Mutating a minibinder against a Solanoideae S-protein homolog

This site on an S-protein homolog from Solanoideae poses a problem of mixed chemistry. Its strands display tryptophan, histidine and phenylalanine rings, while the neighbouring loops supply a tyrosine, charged side chains and exposed backbone. A binder has to cover the rings while accommodating polar groups that would otherwise hydrogen-bond to water.

Target sequence: MSLIKRFCILLTTLYFVNFFPATHGLSYELHIVNDLPNTDTLWYHCASGDKDFGYNKLKVGEDFHFSFSINLLFTTLYFCHFWWDKKQNVFDVFNKGLVSICSRDHTCYWKVKNEGFYAGPNLDSLQLMHEWKPE

Starting binder, 74 residues: QKKKKKKKKERERLRRELEEFLRENPGASREIQEMARHAIDDLIYLNNKPDPEMAARLDARAKSMLAAFRAAAQ

Modelled complex:
Amino acid sequence: MSLIKRFCILLTTLYFVNFFPATHGLSYELHIVNDLPNTDTLWYHCASGDKDFGYNKLKVGEDFHFSFSINLLFTTLYFCHFWWDKKQNVFDVFNKGLVSICSRDHTCYWKVKNEGFYAGPNLDSLQLMHEWKPE
Amino acid sequence: QKKKKKKKKERERLRRELEEFLRENPGASREIQEMARHAIDDLIYLNNKPDPEMAARLDARAKSMLAAFRAAAQ
């Protein structure tokens, strides 16, 4: 076997290893959907220990979403703080205890409504998790 | 214990500086005023969170925002 063939086999092997989805079972996608009844501004701030999305606005009907991998110690946590119509609340949108609200495909939905904050595996299977608090 | 108290004291000082910015700059843009108030809310929230990496990151963001707000107000 020539050196060129050995080099090509090595490159091909490295290429396929890089395409292997080693983190698929650890990856999640989280969605936050604004389903509020009016056009008052919804502000949000979401963060974890290694990522901070900053302070942003979310228009009615918009879907803020992001993907992440959980760490081996299962300490991955995201919180979000929401402000709307002189109300606010802050809570975890993902942690070890909340994994069970996500779909089998590791998709987690949150919906922001006038009554409060709903979560579940898809937009048709949500339950109320938190209520608004005064600012 | 000693480091946690020092960090909590520094966070309290940062919160007060943001509040002072709001009092001294009533002409700042509505967006800056809202962002400053939201940063204050998060600094209050962090006093009860046990995650030191998250707290340190959010403290650093609030400090950077305050510096940017002061620059914009000049």
């Amino acid at each position: 076997m020539s050196l060129i063939k050995r080099f090509c086999i090595l490159l091909t092997t490295l290429y396929f290893v890089n395409f292997f989805p080693a983190t698929h079972g650890l990856s999640y996608e989280l969605h936050i959907v604004n389903d509020l009844p009016n056009t008052d501004t919804l502000w949000y701030h979401c963060a974890s220990g290694d990522k901070d999305f900053g302070y942003n606005k979310l228009k009615v009907g918009e879907d803020f979403h992001f993907s992440f991998s959980i760490n081996l110690l299962f300490t991955t946590l995201y919180f979000c703080h929401f402000w709307w119509d002189k109300k606010q609340n802050v809570f975890d949108v993902f942690n070890k205890g909340l994994v069970s609200i996500c779909s089998r495909d590791h998709t987690c939905y949150w919906k922001v409504k006038n009554e409060g904050f709903y979560a579940g595996p898809n937009l048709d299977s949500l339950q109320l998790m938190h209520e608004w608090k005064p600012e | 214990q000693k480091k946690k108290k020092k960090k909590k004291k520094e966070r309290e000082r940062l919160r007060r500086e943001l509040e002072e910015f709001l009092r001294e700059n009533p002409g700042a843009s509505r967006e800056i005023q809202e962002m400053a108030r939201h940063a204050i809310d998060d600094l209050i929230y962090l006093n009860n969170k046990p995650d030191p990496e998250m707290a340190a990151r959010l403290d650093a963001r609030a400090k950077s925002m305050l510096a940017a707000f002061r620059a914009a107000a000049q």

All structures here are predicted, and each effect on binding is judged from a model's assessment of the interface, not measured. Each trial mutates the baseline, meaning the best binder so far.

Trial 1 makes p.His38Gln, and computed binding goes down sharply. In the baseline, His38 on the binder's second helix lies against target Trp43, Tyr55 and Trp83 and hydrogen-bonds to Trp83. The glutamine variant cannot be placed reliably on the target. Glutamine can form hydrogen bonds but has no ring, which suggests that a flat surface matters among these aromatics.

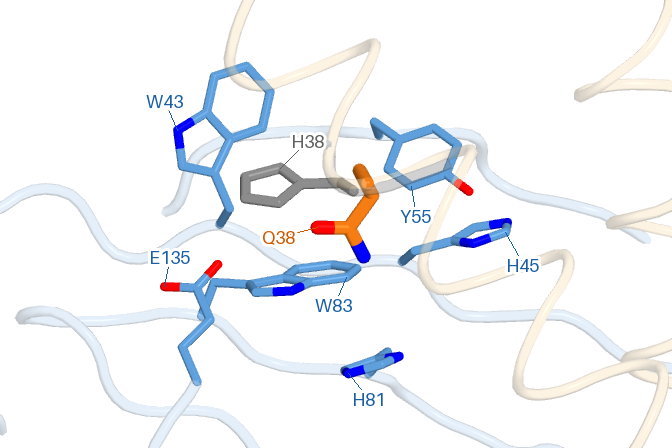
Close-up of p.His38Gln laid onto the baseline pose, with the old side chain gray, the new one orange, and target residues including Trp43, Tyr55 and Trp83 blue. Only one of the repeated predictions is pictured each time, with dashes for its possible hydrogen bonds; the text goes by what most predictions agree on, which may be fewer bonds.

Trial 2, p.Ala39Trp, scores far below the baseline. Binder Ala39, also on helix 2, only grazes target Tyr55, and with tryptophan there the model finds no convincing complex. The likely reading is that a methyl group fits where an indole has no room.

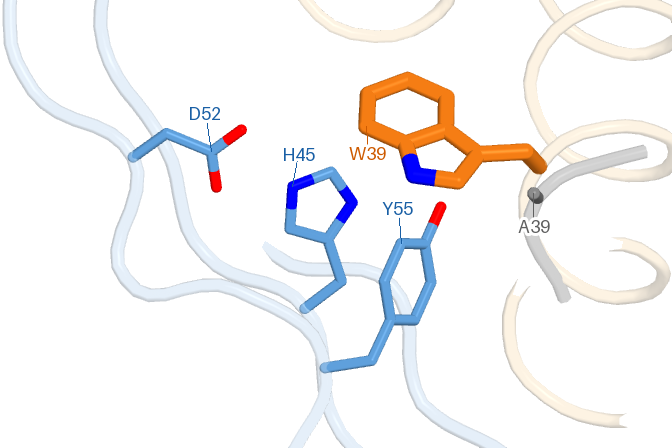
The p.Ala39Trp mutation beside target His45, Asp52 and Tyr55.

Trial 3 tests p.Ala39Asn, and the predicted effect is strongly negative. The light contact with target Tyr55 again gives way to an uncertain binding arrangement. Asparagine is much smaller than tryptophan, so even modest growth, or added polarity, may be costly here.

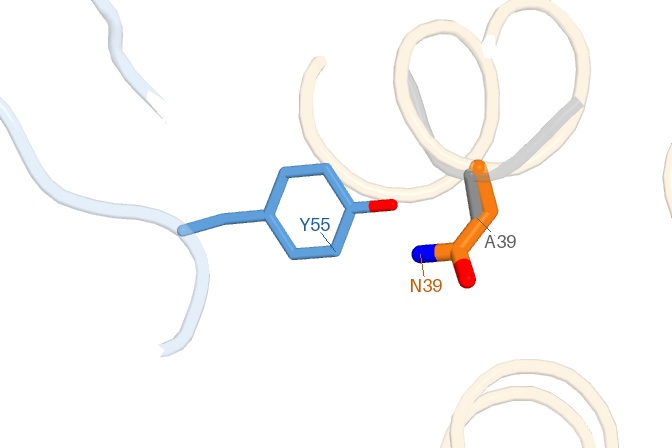
The p.Ala39Asn mutation beside target Tyr55.

Trial 4 pairs p.Tyr45Glu with p.Arg61Tyr, and predicted affinity is much lower. Binder Tyr45 on helix 2 covers target Phe79 and Val90. Binder Arg61 on helix 3 lies along target Asp52, Gly54 and Tyr55, holding Asp52 by a salt bridge and a hydrogen bond to its backbone. The variant has no dependable placement. A charge facing a hydrophobic patch and a lost ion pair are both plausible causes, and this trial cannot separate them.

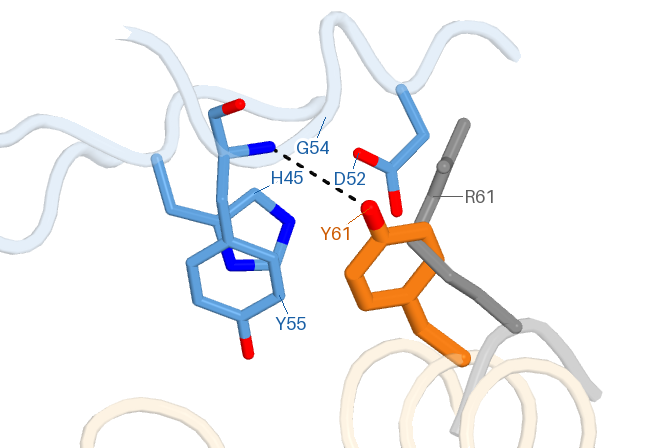
The p.Arg61Tyr mutation with target His45, Asp52, Gly54 and Tyr55.

Trial 5 introduces p.Asp42Ser, which scores far below the baseline. Binder Asp42 on helix 2 hydrogen-bonds to target His45, Tyr55 and His81. With serine, the docking becomes uncertain. A short, neutral side chain probably cannot link these polar ring groups as a carboxylate does. The starting design remains the baseline.

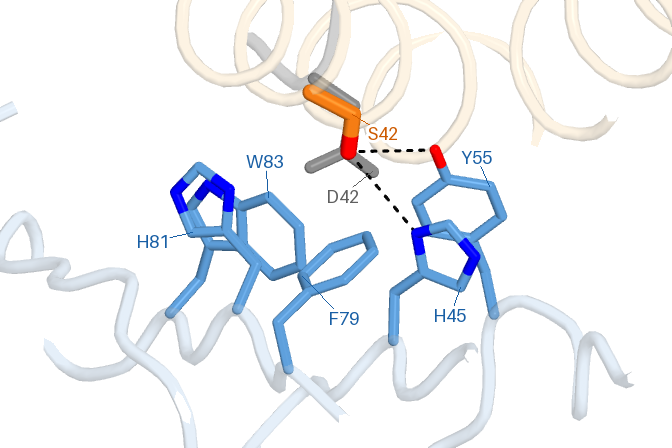
The p.Asp42Ser mutation among target His45, Tyr55, Phe79, His81 and Trp83.

Trial 6 combines p.His38Phe and p.Met54Ile, and computed binding goes up. Binder Phe38 gives up the hydrogen bond to target Trp83 but still nestles against Trp43, Tyr55 and Trp83. In the binder's loop, Ile54 keeps methionine's contacts with target Ser48 and Phe79. Elsewhere, binder Met35, Glu53 and Leu58 gain contacts with target Tyr55, Gly49 and His45, respectively. Binder Glu31 loses its salt bridge to target Lys57, and binder Glu34 eases off target Trp43. A nonpolar ring may suit the aromatic cluster better, although neither mutation can be credited alone. Both enter the baseline.

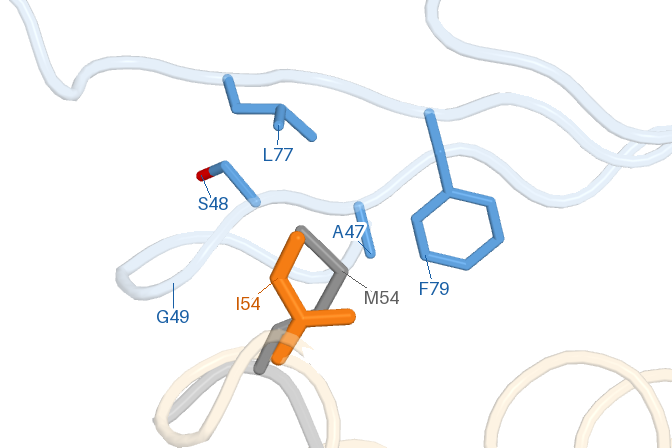
The p.Met54Ile mutation near target Ser48, Gly49 and Phe79.

Trial 7 makes p.Arg61Leu, and predicted affinity is much lower. Arginine's salt bridge to target Asp52 and its contact with Tyr55 disappear, and leucine meets target His45 instead. Binder Arg57 also loses its hydrogen bond to the backbone of target Gly49, and binder Tyr45 comes away from target Phe79. With these neighbours, Arg61 appears to help seat the binder against the target loop.

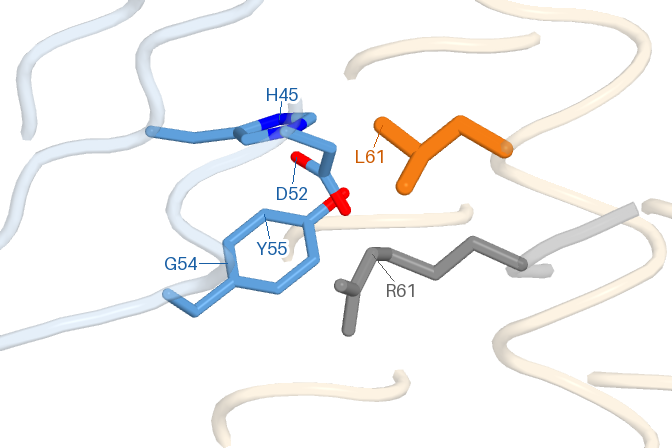
The p.Arg61Leu mutation with target His45, Asp52, Gly54 and Tyr55.

Trial 8 applies p.Glu31Lys and p.Asp41Glu, both on helix 2, and the predicted effect is strongly negative. Binder Glu31 rests on target Trp43, which lysine hardly reaches. Binder Glu41 behaves like the aspartate, touching and hydrogen-bonding to target Trp83 near the like charge of target Glu135. These small contact changes do not explain so large a drop.

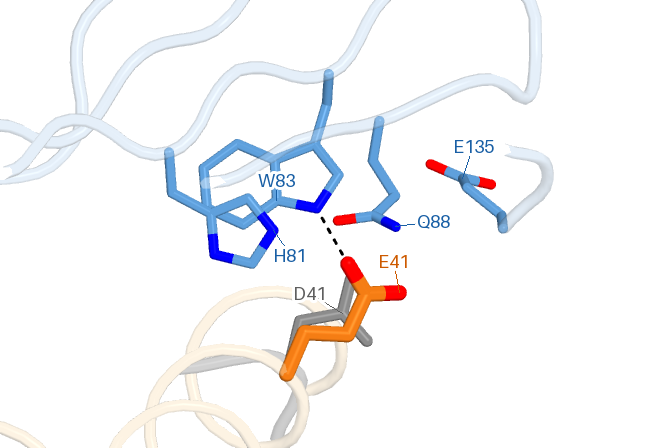
The p.Asp41Glu mutation near target His81, Trp83, Gln88 and Glu135.

Trial 9, p.Phe38His with p.Asp41Ser, scores far below the baseline. The restored histidine touches the same target rings as phenylalanine, while serine stays against target Trp83 but loses aspartate's hydrogen bond to it. Neither position now hydrogen-bonds to that indole. The missing bond, the more polar ring, or both could be responsible.

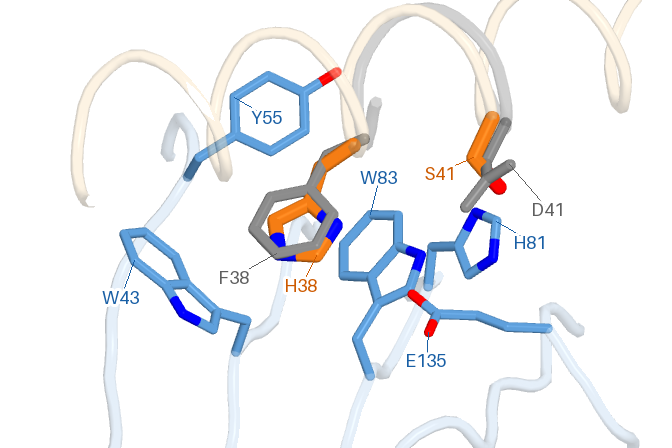
The p.Phe38His and p.Asp41Ser mutations with target Trp43, Tyr55, His81, Trp83 and Glu135.

Trial 10 introduces p.Met35Leu, and predicted affinity is higher. On helix 2, binder Met35 contacts target Tyr55, whereas leucine reaches both Tyr55 and Trp43. Its branched, less flexible side chain probably fills the space between the rings more snugly. Leu35 is carried forward.

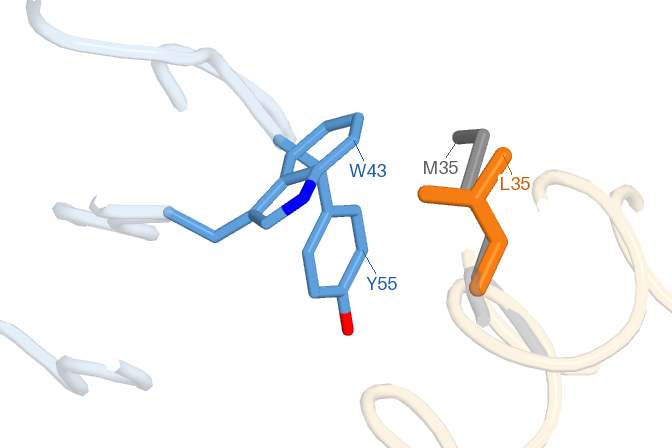
The p.Met35Leu mutation with target Trp43 and Tyr55.

Trial 11 groups p.Ala39Leu, p.Lys49His and p.Arg61His, and computed binding goes down steeply. Binder Leu39 makes fuller contact with target Tyr55 than alanine does. In the binder's loop, however, His49 loses lysine's contact with target Leu77 and its salt bridge to Asp92. Binder His61 loses the bridge to target Asp52 and only brushes Tyr55. Lost ion pairs and crowding at position 39 may each contribute.

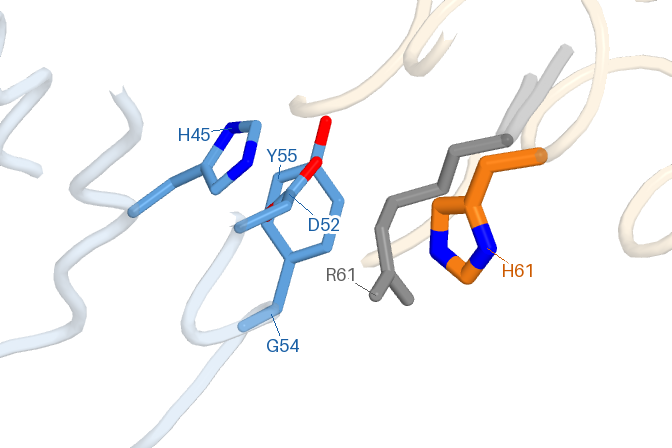
The p.Arg61His mutation near target His45, Asp52, Gly54 and Tyr55.

Trial 12 makes p.Glu34Met, p.Tyr45Glu and p.Arg61Asp, and the variant scores far below the baseline. No trustworthy complex emerges. Binder Glu34 has little contact to lose, so suspicion falls on the other mutations. One replaces the ring over target Phe79 and Val90 with an acid, and the other would set a negative charge opposite target Asp52.

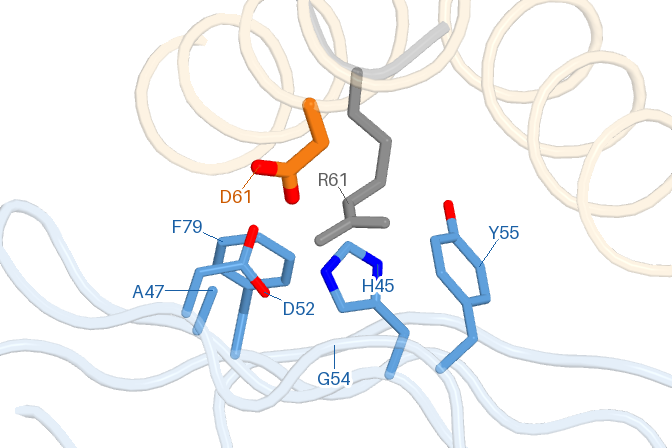
The p.Arg61Asp mutation with target residues including His45, Asp52, Tyr55 and Phe79.

Trial 13 tests p.Ala39Gln, and predicted affinity is much lower. Glutamine lies against target Tyr55 and hydrogen-bonds to it, so the contacts alone would suggest a gain over alanine. Yet tryptophan, asparagine and glutamine have each fared badly here as single mutations. This position seems to need a small side chain more than an extra interaction.

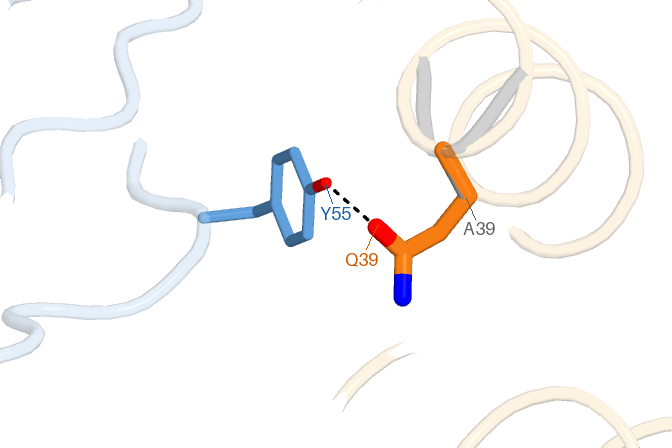
The p.Ala39Gln mutation beside target Tyr55.

Trial 14 combines p.Phe38Leu, p.Asp41Tyr and p.Asp42Lys, with a strongly negative predicted effect. The model cannot settle on a binding mode. The binder loses its ring in the aromatic cluster and the acid bonded to target Trp83, and reverses the charge facing target His45, Tyr55 and His81. Trial 5 makes the loss of Asp42 a likely contributor, though it is not isolated here.

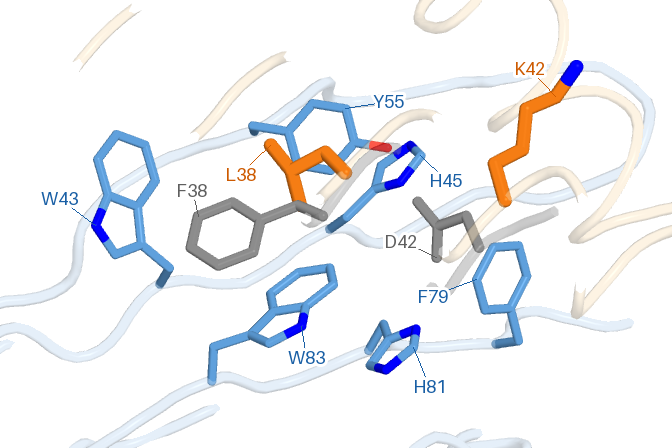
The p.Asp42Lys and p.Phe38Leu mutations laid onto the baseline pose, with target Trp43, His45, Tyr55, Phe79, His81 and Trp83.

Trial 15 takes p.Asp41Tyr alone, and computed binding goes down. Tyrosine trades aspartate's hydrogen bond and contact with target Trp83 for contacts with target His81, Gln88 and Glu135. Binder Arg37 also gains a salt bridge to that glutamate. The new interactions apparently do not repay the loss. The drop is smaller than in trial 14, implying that the changes at binder positions 38 or 42 add harm there.

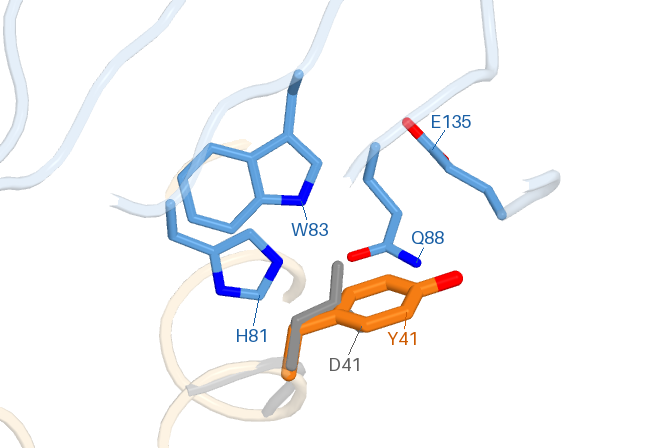
The p.Asp41Tyr mutation near target His81, Trp83, Gln88 and Glu135.

Trial 16, p.Glu53Ala, scores about level with the baseline. This binder loop residue touches target Gly49 as either glutamate or alanine, so the carboxylate seems to add little. The mutation is not kept.

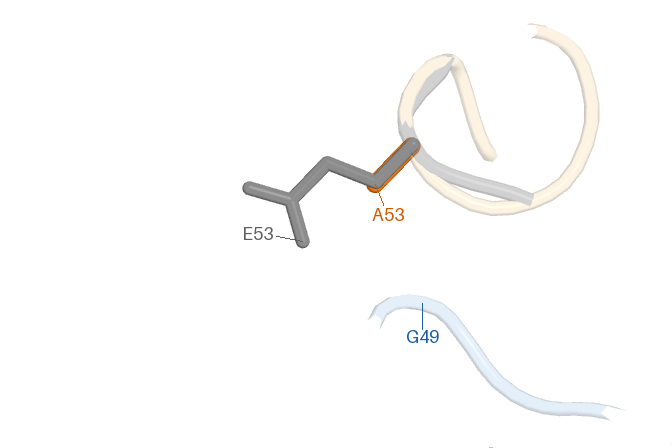
The p.Glu53Ala mutation beside target Gly49.

Trial 17 applies p.Glu31Gln, p.Glu34Asp and p.Glu53Leu, and predicted affinity is essentially unchanged. Binder positions 31 and 34 lose their contact with target Trp43, already faint for 34, while binder Leu53 still meets target Gly49. These positions look peripheral, and the baseline stays as it is.

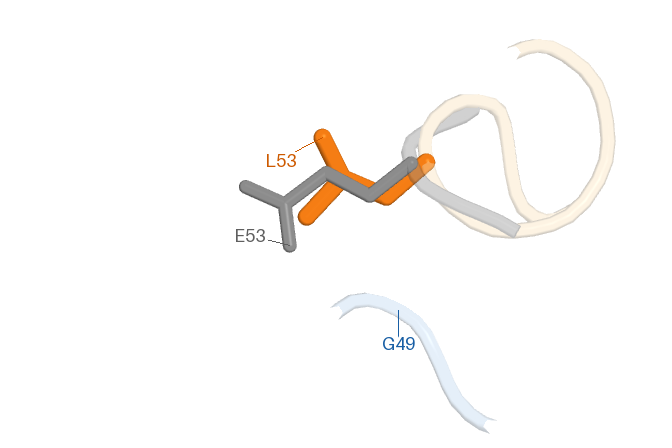
The p.Glu53Leu mutation beside target Gly49.

Trial 18 groups p.Arg57Lys, p.Leu58Asn and p.Arg61Leu on helix 3, and the predicted effect is positive. Binder Lys57 hydrogen-bonds to the target backbone at Asp50, where arginine uses Gly49. Binder Asn58 only skims target His45, Asp52 and Tyr55, giving up leucine's firmer contact with His45 and Phe79. Binder Leu61 loses the salt bridge to target Asp52 but stays on Tyr55. On helix 2, Asp42 and Leu46 gain packing against target His81 and Phe79, respectively. Binder Asp41 no longer leans on target Trp83, and binder Lys49 loses its bridge to target Asp92.

The same p.Arg61Leu is strongly unfavorable in trial 7, where it meets target His45 instead of Tyr55. The changed neighbours may let helix 3 settle differently, although the binder has also gained Leu35 since then. No single mutation earns the credit, and all three are kept.

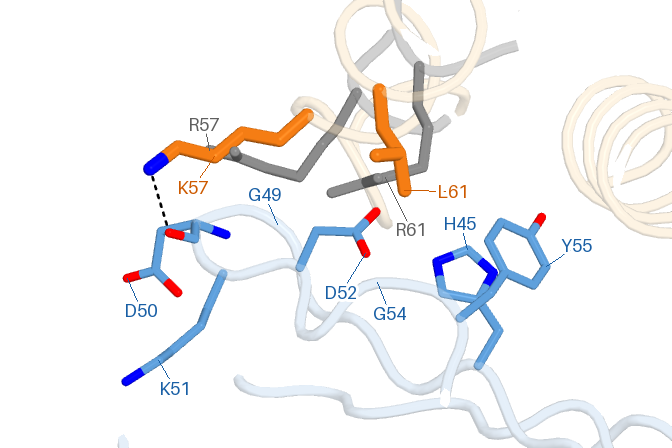
The p.Arg57Lys and p.Arg61Leu mutations with target residues including His45, Gly49, Asp50, Asp52 and Tyr55.

The best design overall comes from trial 18 and carries p.Met35Leu, p.His38Phe, p.Met54Ile, p.Arg57Lys, p.Leu58Asn and p.Arg61Leu. It scores far above the starting design, and its interface is predicted with confidence.

Final binder: QKKKKKKKKERERLRRELEEFLRENPGASREIQELARFAIDDLIYLNNKPDPEIAAKNDALAKSMLAAFRAAAQ

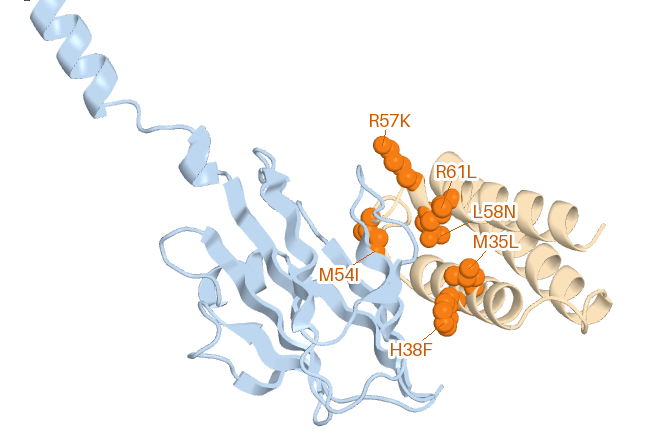
The whole final complex, with the target pale blue, the binder pale orange, and side chains that differ from the start as orange spheres.

Against this target, the predictions favor a hydrophobic face built around a well-placed carboxylate. On the binder's second helix, that means Asp42 to hydrogen-bond with target His45, Tyr55 and His81, leucine at 35 against Trp43 and Tyr55, and a ring at 38, phenylalanine in the best design, against those residues and Trp83. Binder Tyr45 covers target Phe79 and Val90, with binder Leu46 and Ala55 joining it on Phe79. Binder Ile54 and Lys57 hydrogen-bond to the target backbone at Gly49 and Asp50, the former through its own backbone, and binder Leu61 and Met65 flank target Tyr55. Leucine at 61 is favored only in the design that also has Leu35, Lys57 and Asn58; otherwise the designs with arginine fare better.

The predictions disfavor enlarging binder Ala39, replacing the ring at 38 with glutamine, shortening Asp42 to serine, or putting tyrosine at 41. Every variant with a change at 41 or an acid at 45 scores below its baseline, though most carry other mutations too. Binder positions 31, 34 and 53 offer some freedom, with doubt remaining over lysine at 31 and methionine at 34. Overall, computed binding appears to depend more on close fit around the target's rings than on added salt bridges or hydrogen bonds.